# Reading an Interface: A Nanobody Against a Bacterial ACT Domain-Containing Protein

The target is an ACT domain-containing protein from bacteria, and the sequence shown may be one domain of it. The binder is a nanobody of 123 residues.

Target sequence: MPKTTQLTLTLESKPGVLAKISQALAGAGVNITAICAAETAGRGKIRMVVSDPARAKEALTAAKLRCGEEPALMVTLEDRPGALARVAEKLAAAKINIKCAYATTGGMGGSTTVVLSVSNVDKAASVLGV

Starting binder sequence: QVQLQESGGGLVQPGGSLRLSCAASGDVSRILAVGWYRQAPGHQRELVAVKTNGLPARYTESVKGRFTISRDNARKMVYLQMNSLKPEDTAVYYCNAEIFVARGNIIVVKNYWGQGTQVTVSS

A model of the two together, with the target as the first chain:
Amino acid sequence: MPKTTQLTLTLESKPGVLAKISQALAGAGVNITAICAAETAGRGKIRMVVSDPARAKEALTAAKLRCGEEPALMVTLEDRPGALARVAEKLAAAKINIKCAYATTGGMGGSTTVVLSVSNVDKAASVLGV
Amino acid sequence: QVQLQESGGGLVQPGGSLRLSCAASGDVSRILAVGWYRQAPGHQRELVAVKTNGLPARYTESVKGRFTISRDNARKMVYLQMNSLKPEDTAVYYCNAEIFVARGNIIVVKNYWGQGTQVTVSS
């Protein structure tokens, strides 16, 4: 089943938190492929996909940052109207909640890569026919 | 892989009707969604209609109530019934199919296209 490791951090929302995370990862030679930093109910939630999750977790631990993992879906779509809508509608029809969706460019060629944090990754992959 | 071939285009008067057909061949059992797109000279290709397995058909606003997408799985055909045609519907119409595939840990959406069929609406 196609699953991507998503790192998660829940922290108090305050200045400098993202800089601390970014510096720890940079010091370990870990690139951030995609990141979403959001605030909910007064707490900061960071979700990210990185080039080396194991090395990232080590670096974050050394920086005294607690880090979890969640499986997520990573879907590469052509950059055009409606591409994400079809994925989202299919998941909604199957009663799968999208907790978070964030995107990064897929580089040259007009692709967009979307990370979907969903309530049931295995069911989501099955519904999409993968 | 999937091959798509459109037919049924032509010249029609305003208010007239056409039915576009799209014959699909190859690995068609895995197609998740079929659609019709159109492109007028000097414009970007735009979505006209899409039918995703298990979901209602969706249409761009300018064609709602006039166009109907349908799929005949037994004949491996996709249709676009176009009624009450207007000059602004003039375009090359393309059939599209989408398949989701796993590439390692990433899901990739594969799109397949026909070569297009010309629809011209003029008096």
């Amino acid at each position: 089943m196609p699953k991507t490791t998503q790192l998660t951090l829940t922290l108090e929302s305050k200045p400098g938190v993202l800089a601390k995370i970014s510096q720890a990862l940079a010091g370990a030679g870990v690139n951030i492929t995609a990141i979403c930093a959001a605030e909910t109910a007064g707490r900061g939630k960071i979700r990210m996909v990185v080039s080396d999750p194991a090395r990232a977790k080590e670096a974050l631990t050394a920086a005294k940052l607690r880090c979890g993992e969640e499986p997520a879906l990573m879907v590469t779509l052509e950059d055009r109207p409606g591409a994400l809508a079809r994925v989202a509608e299919k998941l909604a029809a199957a009663k799968i909640n999208i907790k978070c969706a964030y995107a990064t460019t897929g580089g040259m060629g007009g692709s967009t890569t979307v990370v979907l944090s969903v309530s049931n990754v295995d069911k989501a992959a099955s519904v999409l026919g993968v | 892989q999937v091959q798509l071939q459109e037919s049924g285009g032509g010249l029609v008067q305003p208010g007239g009707s056409l039915r576009l057909s799209c014959a699909a061949s190859g690995d068609v059992s895995r197609i998740l969604a079929v659609g019709w797109y159109r492109q007028a000279p000097g414009h970007q290709r735009e979505l006209v209609a899409v039918k995703t397995n298990g979901l209602p058909a969706r249409y761009t606003e300018s064609v709602k109530g006039r166009f109907t997408i349908s799929r005949d799985n037994a004949r491996k055909m996709v249709y676009l019934q176009m009624n009450s045609l207007k000059p602004e519907d003039t375009a090359v119409y393309y059939c599209n199919a989408e398949i989701f595939v796993a590439r390692g840990n990433i899901i990739v959406v594969k799109n397949y296209w026909g070569q297009g069929t010309q629809v011209t609406v003029s008096s």

Both chains are numbered sequentially from their first residue, so the nanobody numbers do not follow an antibody scheme. Structures and binding outcomes alike are computed from predicted interfaces; nothing here has been measured.

The target's site combines three surfaces. One is a strand, L73 to E78, mostly greasy but ending in an acid. Beside it lies a helix carrying the charged residues R86, E89 and K90. The third is formed by the two chain ends: P2, K3 and T4 at the start, and A125 to V130 at the finish.

In the starting model, the binder's CDR3 does most of the work. Its I107 sits among the target's P2, L73, V75 and V130, while the backbones of I107 and V109 pair with the target strand at M74 and T76. F100 rests against V87 and L128, and E98 forms a salt bridge with R86. CDR2 covers the charged helix: R58 pairs with E89, L55 lies over E89 and K90, and the backbone of N53 hydrogen-bonds to K90.

Each round makes one or two swaps in the parent sequence, the best design so far. A swap is carried forward only if the new design ranks higher.

## 1. P56S and I106V

P56, in CDR2, has no lasting contact with the target. I106, in CDR3, rests against the target's M74. The pair of swaps replaces a proline with a small polar serine and trims isoleucine to valine.

Predicted binding is essentially unchanged, and the parent sequence stays as it was. S56 still has no lasting contact, and V106 keeps its place against M74. Valine is greasy like isoleucine, only slightly smaller, which probably explains why the contact survives.

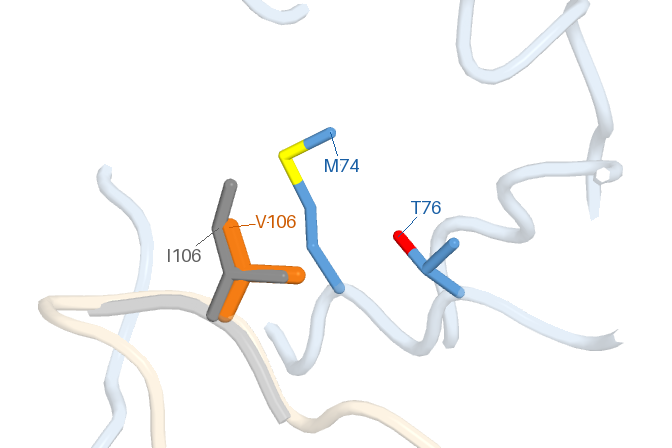
Close-up of I106V near the target's M74 and T76, with the old side chain in gray, the new one in orange and the target's residues in blue. The close-ups each come from a single predicted structure, whose polar contacts are dashed; the text goes by what most predictions agree on, which may be fewer bonds.

## 2. V108T

V108 lies in CDR3 between two residues that pair with the target strand, yet it only grazes the target's T76. Threonine is close to valine in size but carries a hydroxyl group.

The design ranks level with the parent sequence, which is kept. T108 now sits more firmly against T76, and F100 picks up V130. Against that, I107 loses its contact with L73 and N111 its packing on E78. These gains and losses may roughly cancel.

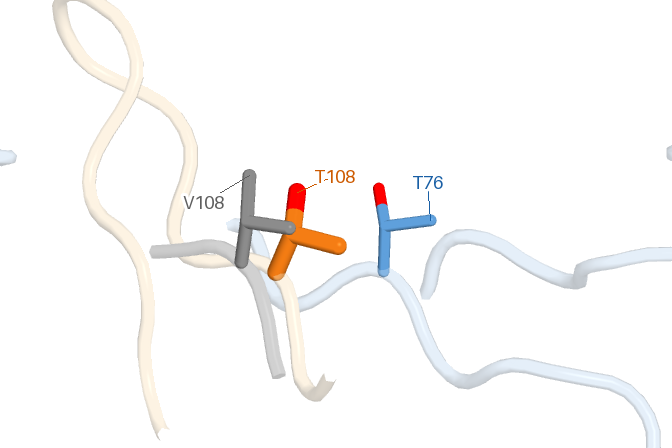
Close-up of V108T beside the target's T76.

## 3. N105A

N105, in CDR3, lies against the target's K3, and its backbone hydrogen-bonds to T4. Alanine removes nearly all of the side chain.

The swap has no clear predicted effect, so the parent sequence is retained. The side chain's contact with K3 disappears, but the backbone bond to T4 remains. The likely lesson is that the asparagine side chain contributes little here, since the bond that persists never depended on it.

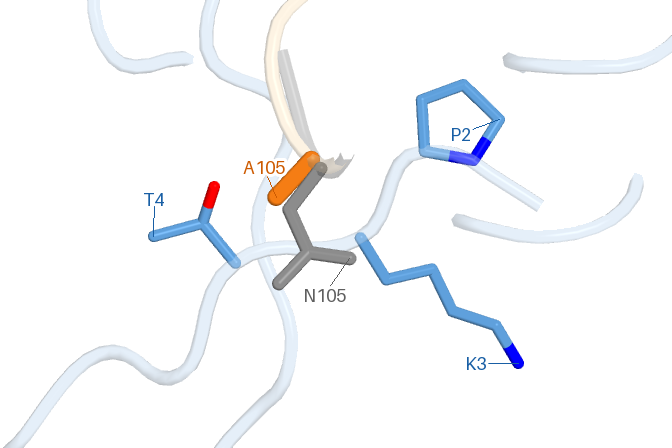
Close-up of N105A near the target's P2, K3 and T4.

## 4. G54A

G54 is in CDR2, where it just reaches the target's K90. Alanine adds a single methyl group, the smallest side chain a glycine can gain.

The swap is predicted to impair binding, and the parent sequence stands. The model no longer places this residue reliably, so there are no new contacts to read. One plausible reason is that glycine gives the loop a backbone freedom that alanine restricts.

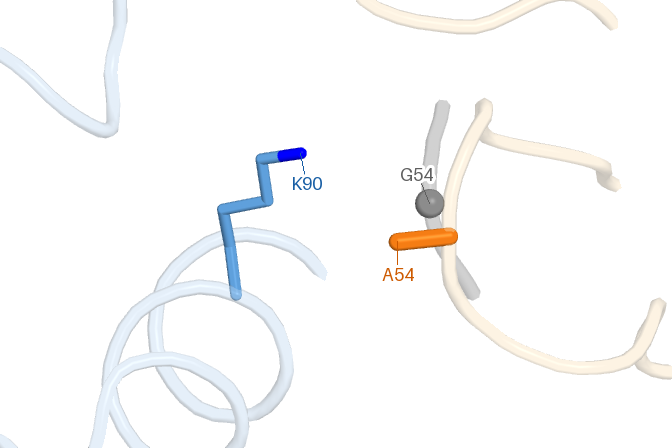
Close-up of G54A near the target's K90, with the variant laid onto the earlier design's pose.

## 5. T52A and F100L

T52, in CDR2, lightly touches the target's R86 and K90. F100, in CDR3, covers V87 and L128. Both swaps reduce size: threonine to alanine, and an aromatic ring to a branched aliphatic chain.

Predicted binding holds steady, with no gain to carry forward. A52 still brushes R86, and L100 keeps L128 but gives up V87. The backbone bond from N53 to K90 also vanishes from the model. Leucine remains greasy, which may be enough to preserve the contact with L128.

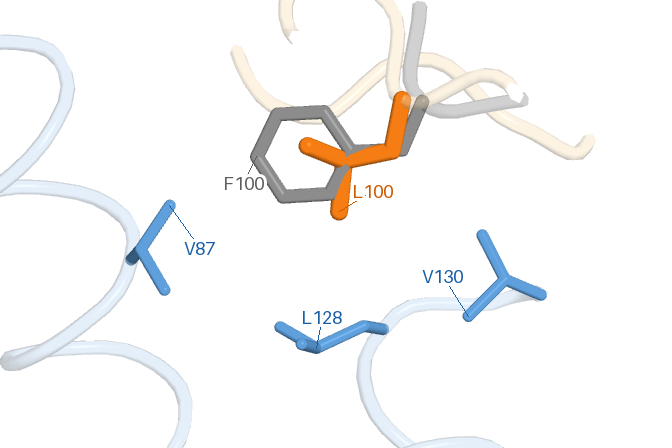
Close-up of F100L near the target's V87, L128 and V130.

## 6. R58K and V109G

R58, in CDR2, forms a salt bridge with the target's E89. V109, in CDR3, pairs backbone to backbone with T76 and rests its side chain on L77. Lysine preserves the positive charge at 58, while glycine removes the side chain at 109 altogether.

Together the swaps are predicted to improve binding, and both enter the parent sequence. K58 keeps the salt bridge with E89, and G109 keeps the strand pairing with T76 while giving up L77. The binder's F100 now reaches V75 and L77 as well. Removing the valine side chain may make room for that ring, but the two swaps came together, so neither can claim the gain.

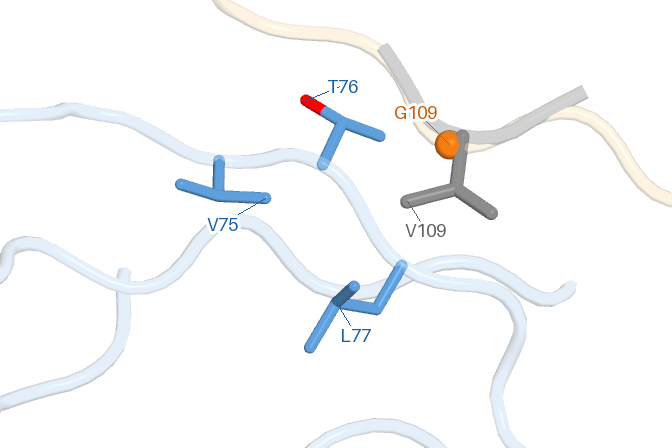
Close-up of V109G near the target's V75, T76 and L77.

## 7. I106V

The isoleucine-to-valine swap at 106 returns, this time alone and in the updated parent sequence. I106 still sits against the target's M74.

The design ranks on a par with its parent, which does not change. V106 holds the contact with M74, and the side chain of R30, in CDR1, gains a hydrogen bond to the backbone of G129. As before, the two side chains are probably too alike for the difference to matter.

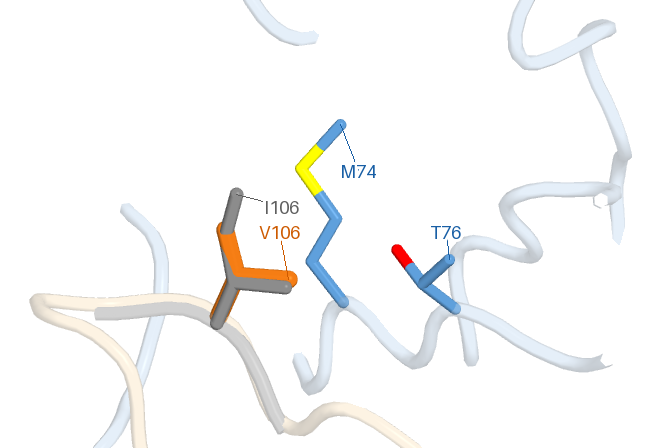
Close-up of I106V near the target's M74 and T76.

## 8. N105L

N105 again: its side chain lies against the target's K3, and its backbone bonds to T4. Leucine is bulkier than asparagine and wholly nonpolar.

The swap is predicted to destabilize the complex severely, and the parent sequence is kept. No reliable placement remains for L105. Alanine was tolerated here, so losing the asparagine is unlikely to be the problem in itself; a large greasy side chain beside a charged lysine is the more likely one.

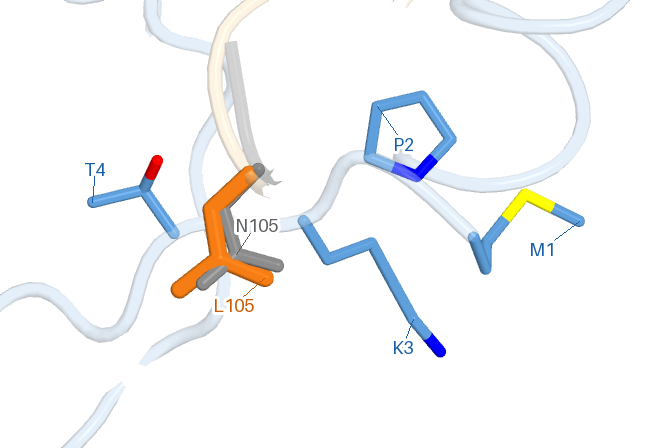
Close-up of N105L near the target's M1, P2, K3 and T4.

## 9. E98Y and N105S

E98, in CDR3, now forms salt bridges with two of the target's arginines, R80 and R86. N105 has the contacts already described. Tyrosine replaces the acid with a neutral aromatic ring, and serine shortens the side chain at 105 while leaving it polar.

Predicted binding is far weaker, so neither swap is kept. The model gives no dependable position for either new residue. Losing the negative charge opposite two arginines is a reasonable suspect, but the swaps were not separated, and serine's share is unknown.

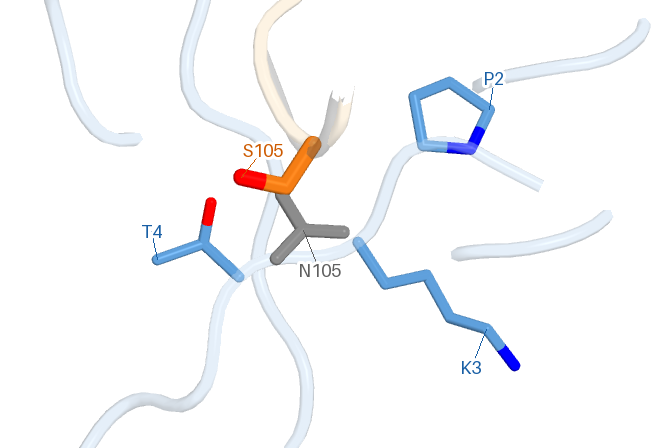
Close-up of N105S near the target's P2, K3 and T4.

## 10. T52D and L55Q

T52 makes slight contact with the target's K90, and L55, also in CDR2, lies on E89. The swaps bring a negative charge to 52 and a polar amide to 55.

The result is a tie, and the parent sequence remains. D52 forms salt bridges with R86 and K90, as its charge would suggest, and Q55 moves onto A93. Elsewhere, E98 adds a salt bridge with K90, but Y37 loses its hydrogen bond to R80 and N53 its backbone bond to K90. New charge pairs appear to be offset by what is lost.

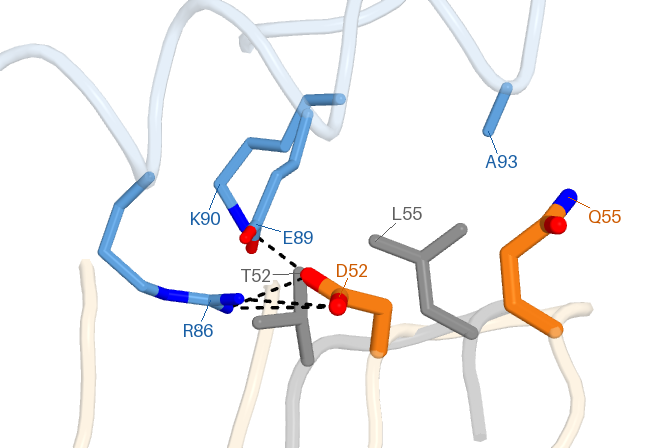
Close-up of T52D and L55Q near the target's R86, E89, K90 and A93.

## 11. E98D and G104L

E98 bridges the target's R80 and R86, while G104, further along CDR3, just meets P2. Aspartate keeps the negative charge on a shorter side chain; leucine puts bulk where there was none.

The pair ranks far lower than the parent sequence, which is unchanged. D98 still pairs with R86 but no longer with R80, and L104 gains no more than a light touch on P2. Hydrogen bonds from Y37 to R80 and from N111 to E78 are lost too. The shorter acid may not span both arginines, though the bulk at 104 could equally be to blame.

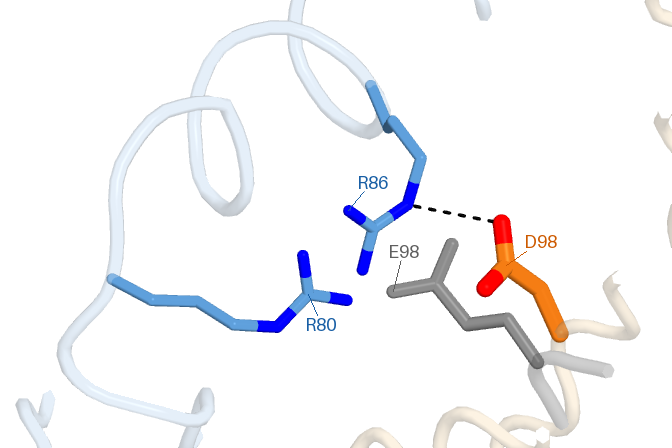
Close-up of E98D near the target's R80 and R86.

## 12. I106V and I107L

I106 rests on the target's M74. Its neighbor I107 sits among P2, L73, V75 and V130, and its backbone pairs with M74 and T76. Here I106 becomes valine and I107 becomes leucine, a greasy residue of the same size but a different shape.

The double swap is predicted to weaken binding, and the parent sequence stays. Yet L107 keeps every earlier contact and adds A125 and L128. The contacts therefore do not explain the loss. Because I106V alone made no clear difference in this same parent, I107L is the likelier source, either by itself or in combination.

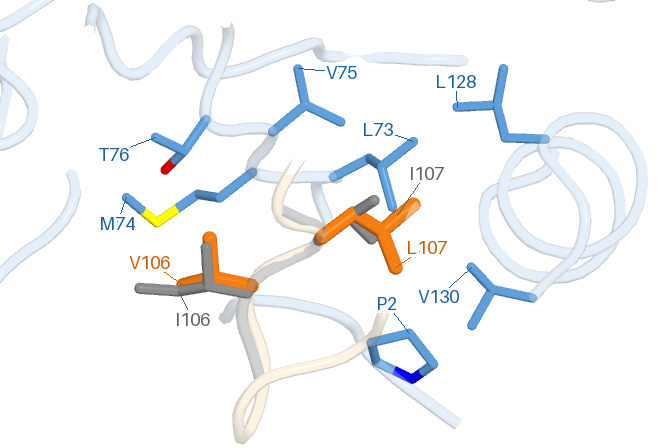
Close-up of I107L and I106V near the target's P2, L73, M74, V75, T76, L128 and V130.

## 13. G54R

G54, in CDR2, still only skims the target's K90. Arginine gives this position a long, positively charged side chain.

The design ranks lower, and the swap is dropped. R54 finds no lasting contact, and the backbone bond from N53 to K90 is gone. Repulsion between two positive charges, R54 and the target's K90, may contribute, although even the tiny, neutral alanine was unfavorable here.

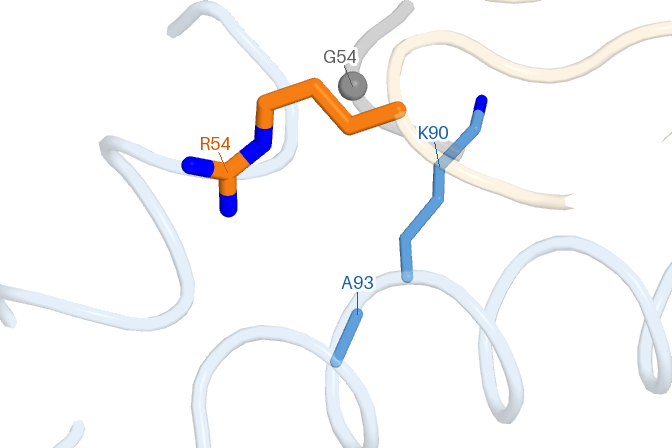
Close-up of G54R near the target's K90 and A93.

## 14. N96Q and I107Q

N96, at the start of CDR3, has a marginal contact with the target's R80. I107 occupies its greasy surroundings of P2, L73, V75 and V130. Both residues become glutamine, a slight lengthening at 96 but a change from greasy to polar at 107.

Binding is predicted to suffer badly, and the parent sequence is retained. Neither glutamine is placed with any confidence. A polar amide among nonpolar neighbors is a likely cause, though N96Q was not examined separately.

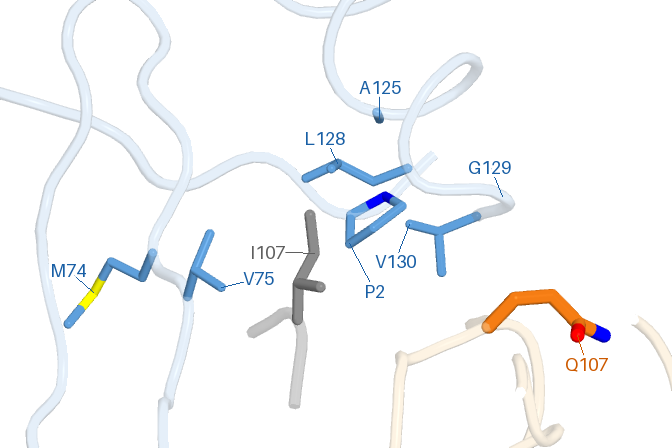
Close-up of I107Q near the target's P2, M74, V75, A125, L128, G129 and V130, with the variant laid onto the earlier design's pose.

## 15. N105E and I107V

N105 neighbors the target's K3 and bonds to T4 through its backbone; I107 fills the greasy site and pairs with the strand. Glutamate adds a negative charge at 105, and valine trims one carbon at 107.

The complex is predicted to be much less stable, so the parent sequence stands. Neither new residue has a trustworthy placement. An acid near K3 might have been expected to help, so charge alone does not account for the result, and the two swaps cannot be told apart.

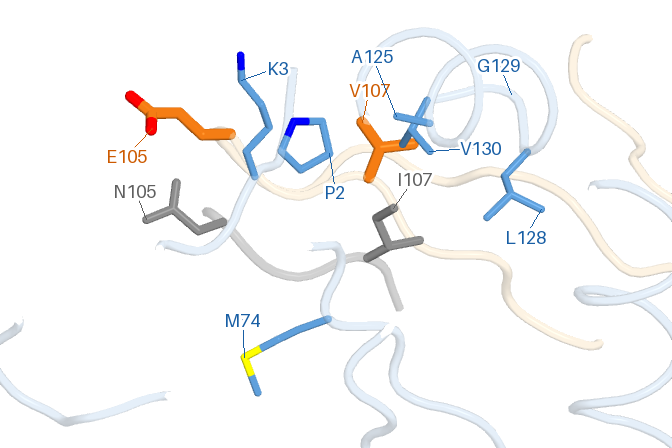
Close-up of I107V and N105E near the target's P2, K3, M74, A125, L128, G129 and V130, with the variant laid onto the earlier design's pose.

## 16. L32F

L32, in CDR1, makes only glancing contact with the target's K90, V127 and L128. Phenylalanine is also greasy, but offers a larger, aromatic surface.

This swap is predicted to strengthen binding, and F32 joins the parent sequence. The ring now rests against R86, K90 and L128. Its greater nonpolar surface probably turns a marginal contact into a substantial one, and as the only swap in the round it can be credited with the gain.

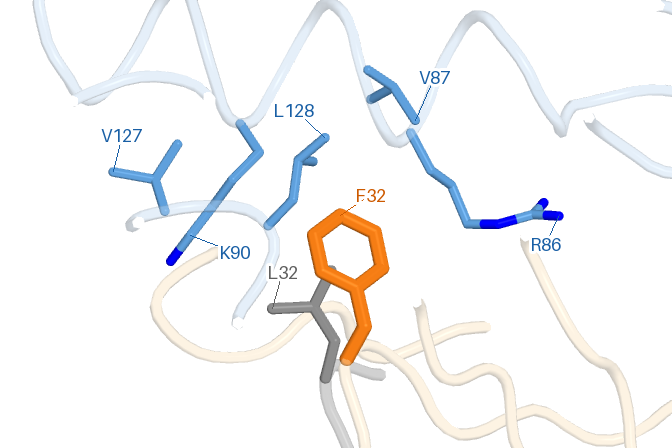
Close-up of L32F near the target's R86, V87, K90, V127 and L128.

## 17. K58N

K58, in CDR2, holds the salt bridge with the target's E89. Asparagine is shorter and polar, but uncharged.

The modelled ranking hardly moves, and K58 remains in the parent sequence. N58 merely brushes E89, and the salt bridge is gone. This charge pair probably adds little, perhaps because water competes for exposed charges.

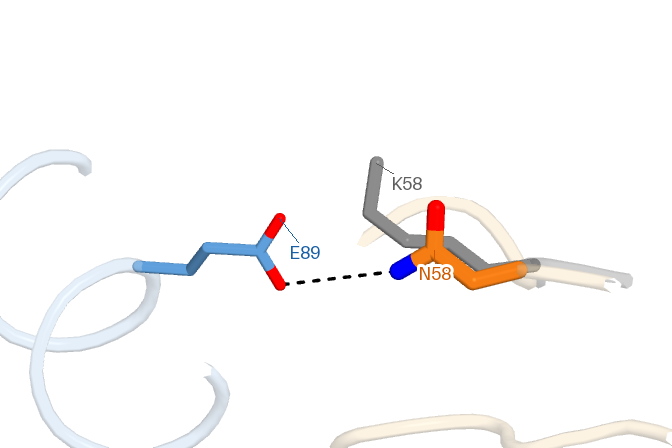
Close-up of K58N near the target's E89.

## 18. N53W

N53, in CDR2, contacts the target's K90 through a backbone hydrogen bond. Tryptophan replaces its small polar side chain with the largest aromatic one.

The swap is predicted to impair binding drastically, and the parent sequence is kept. W53 has no reliable position in the model. Its bulk is the likely obstacle, since a backbone bond requires no particular side chain but does require the loop to come close.

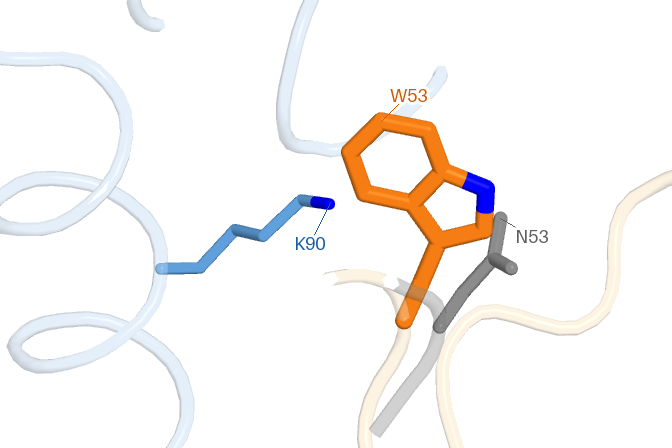
Close-up of N53W near the target's K90, with the variant laid onto the earlier design's pose.

## The best design

The best design carries three swaps from the start: L32F, R58K and V109G. It ranks far higher than the starting sequence, with a predicted interface of moderate confidence.

Final binder sequence: QVQLQESGGGLVQPGGSLRLSCAASGDVSRIFAVGWYRQAPGHQRELVAVKTNGLPAKYTESVKGRFTISRDNARKMVYLQMNSLKPEDTAVYYCNAEIFVARGNIIVGKNYWGQGTQVTVSS

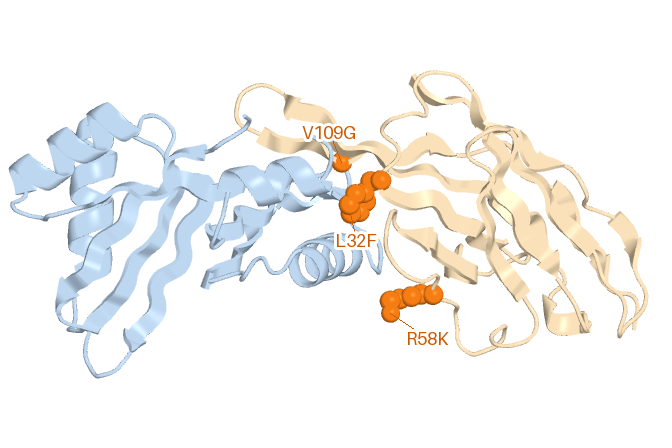
The whole final complex, with the target in pale blue, the binder in pale orange and the side chains that differ from the start as orange spheres.

## What this target wants from a binder

The predictions favor a CDR3 that pairs with the target strand at M74 and T76 and places a greasy side chain at 107. Isoleucine is the best residue seen there. Leucine probably costs something despite its added contacts, while glutamine and valine appeared only in failing pairs. Position 106 accepts isoleucine or valine against M74. Glycine at 109 keeps the strand pairing and came with broader F100 contacts, but its benefit was never separated from that of R58K.

Near the helix, the predictions favor a large aromatic at 32, the clearest single gain. A greasy residue at 100 suits V87 and L128, and leucine was tolerated there alongside T52A. Glutamate at 98 suits the arginines R80 and R86; both replacements accompanied large losses, but never alone. At 58 the salt bridge with E89 looks dispensable.

The main thing to avoid is bulk where the loops approach closely. Tryptophan at 53 and leucine at 105 each fail alone, whereas alanine at 105 is tolerated. Glycine at 54 is best left in place, since both the small alanine and the large arginine are unfavorable. Finally, contact counts are an imperfect guide: I107L adds contacts in a design that ranks lower, and K58N loses a salt bridge with little predicted effect.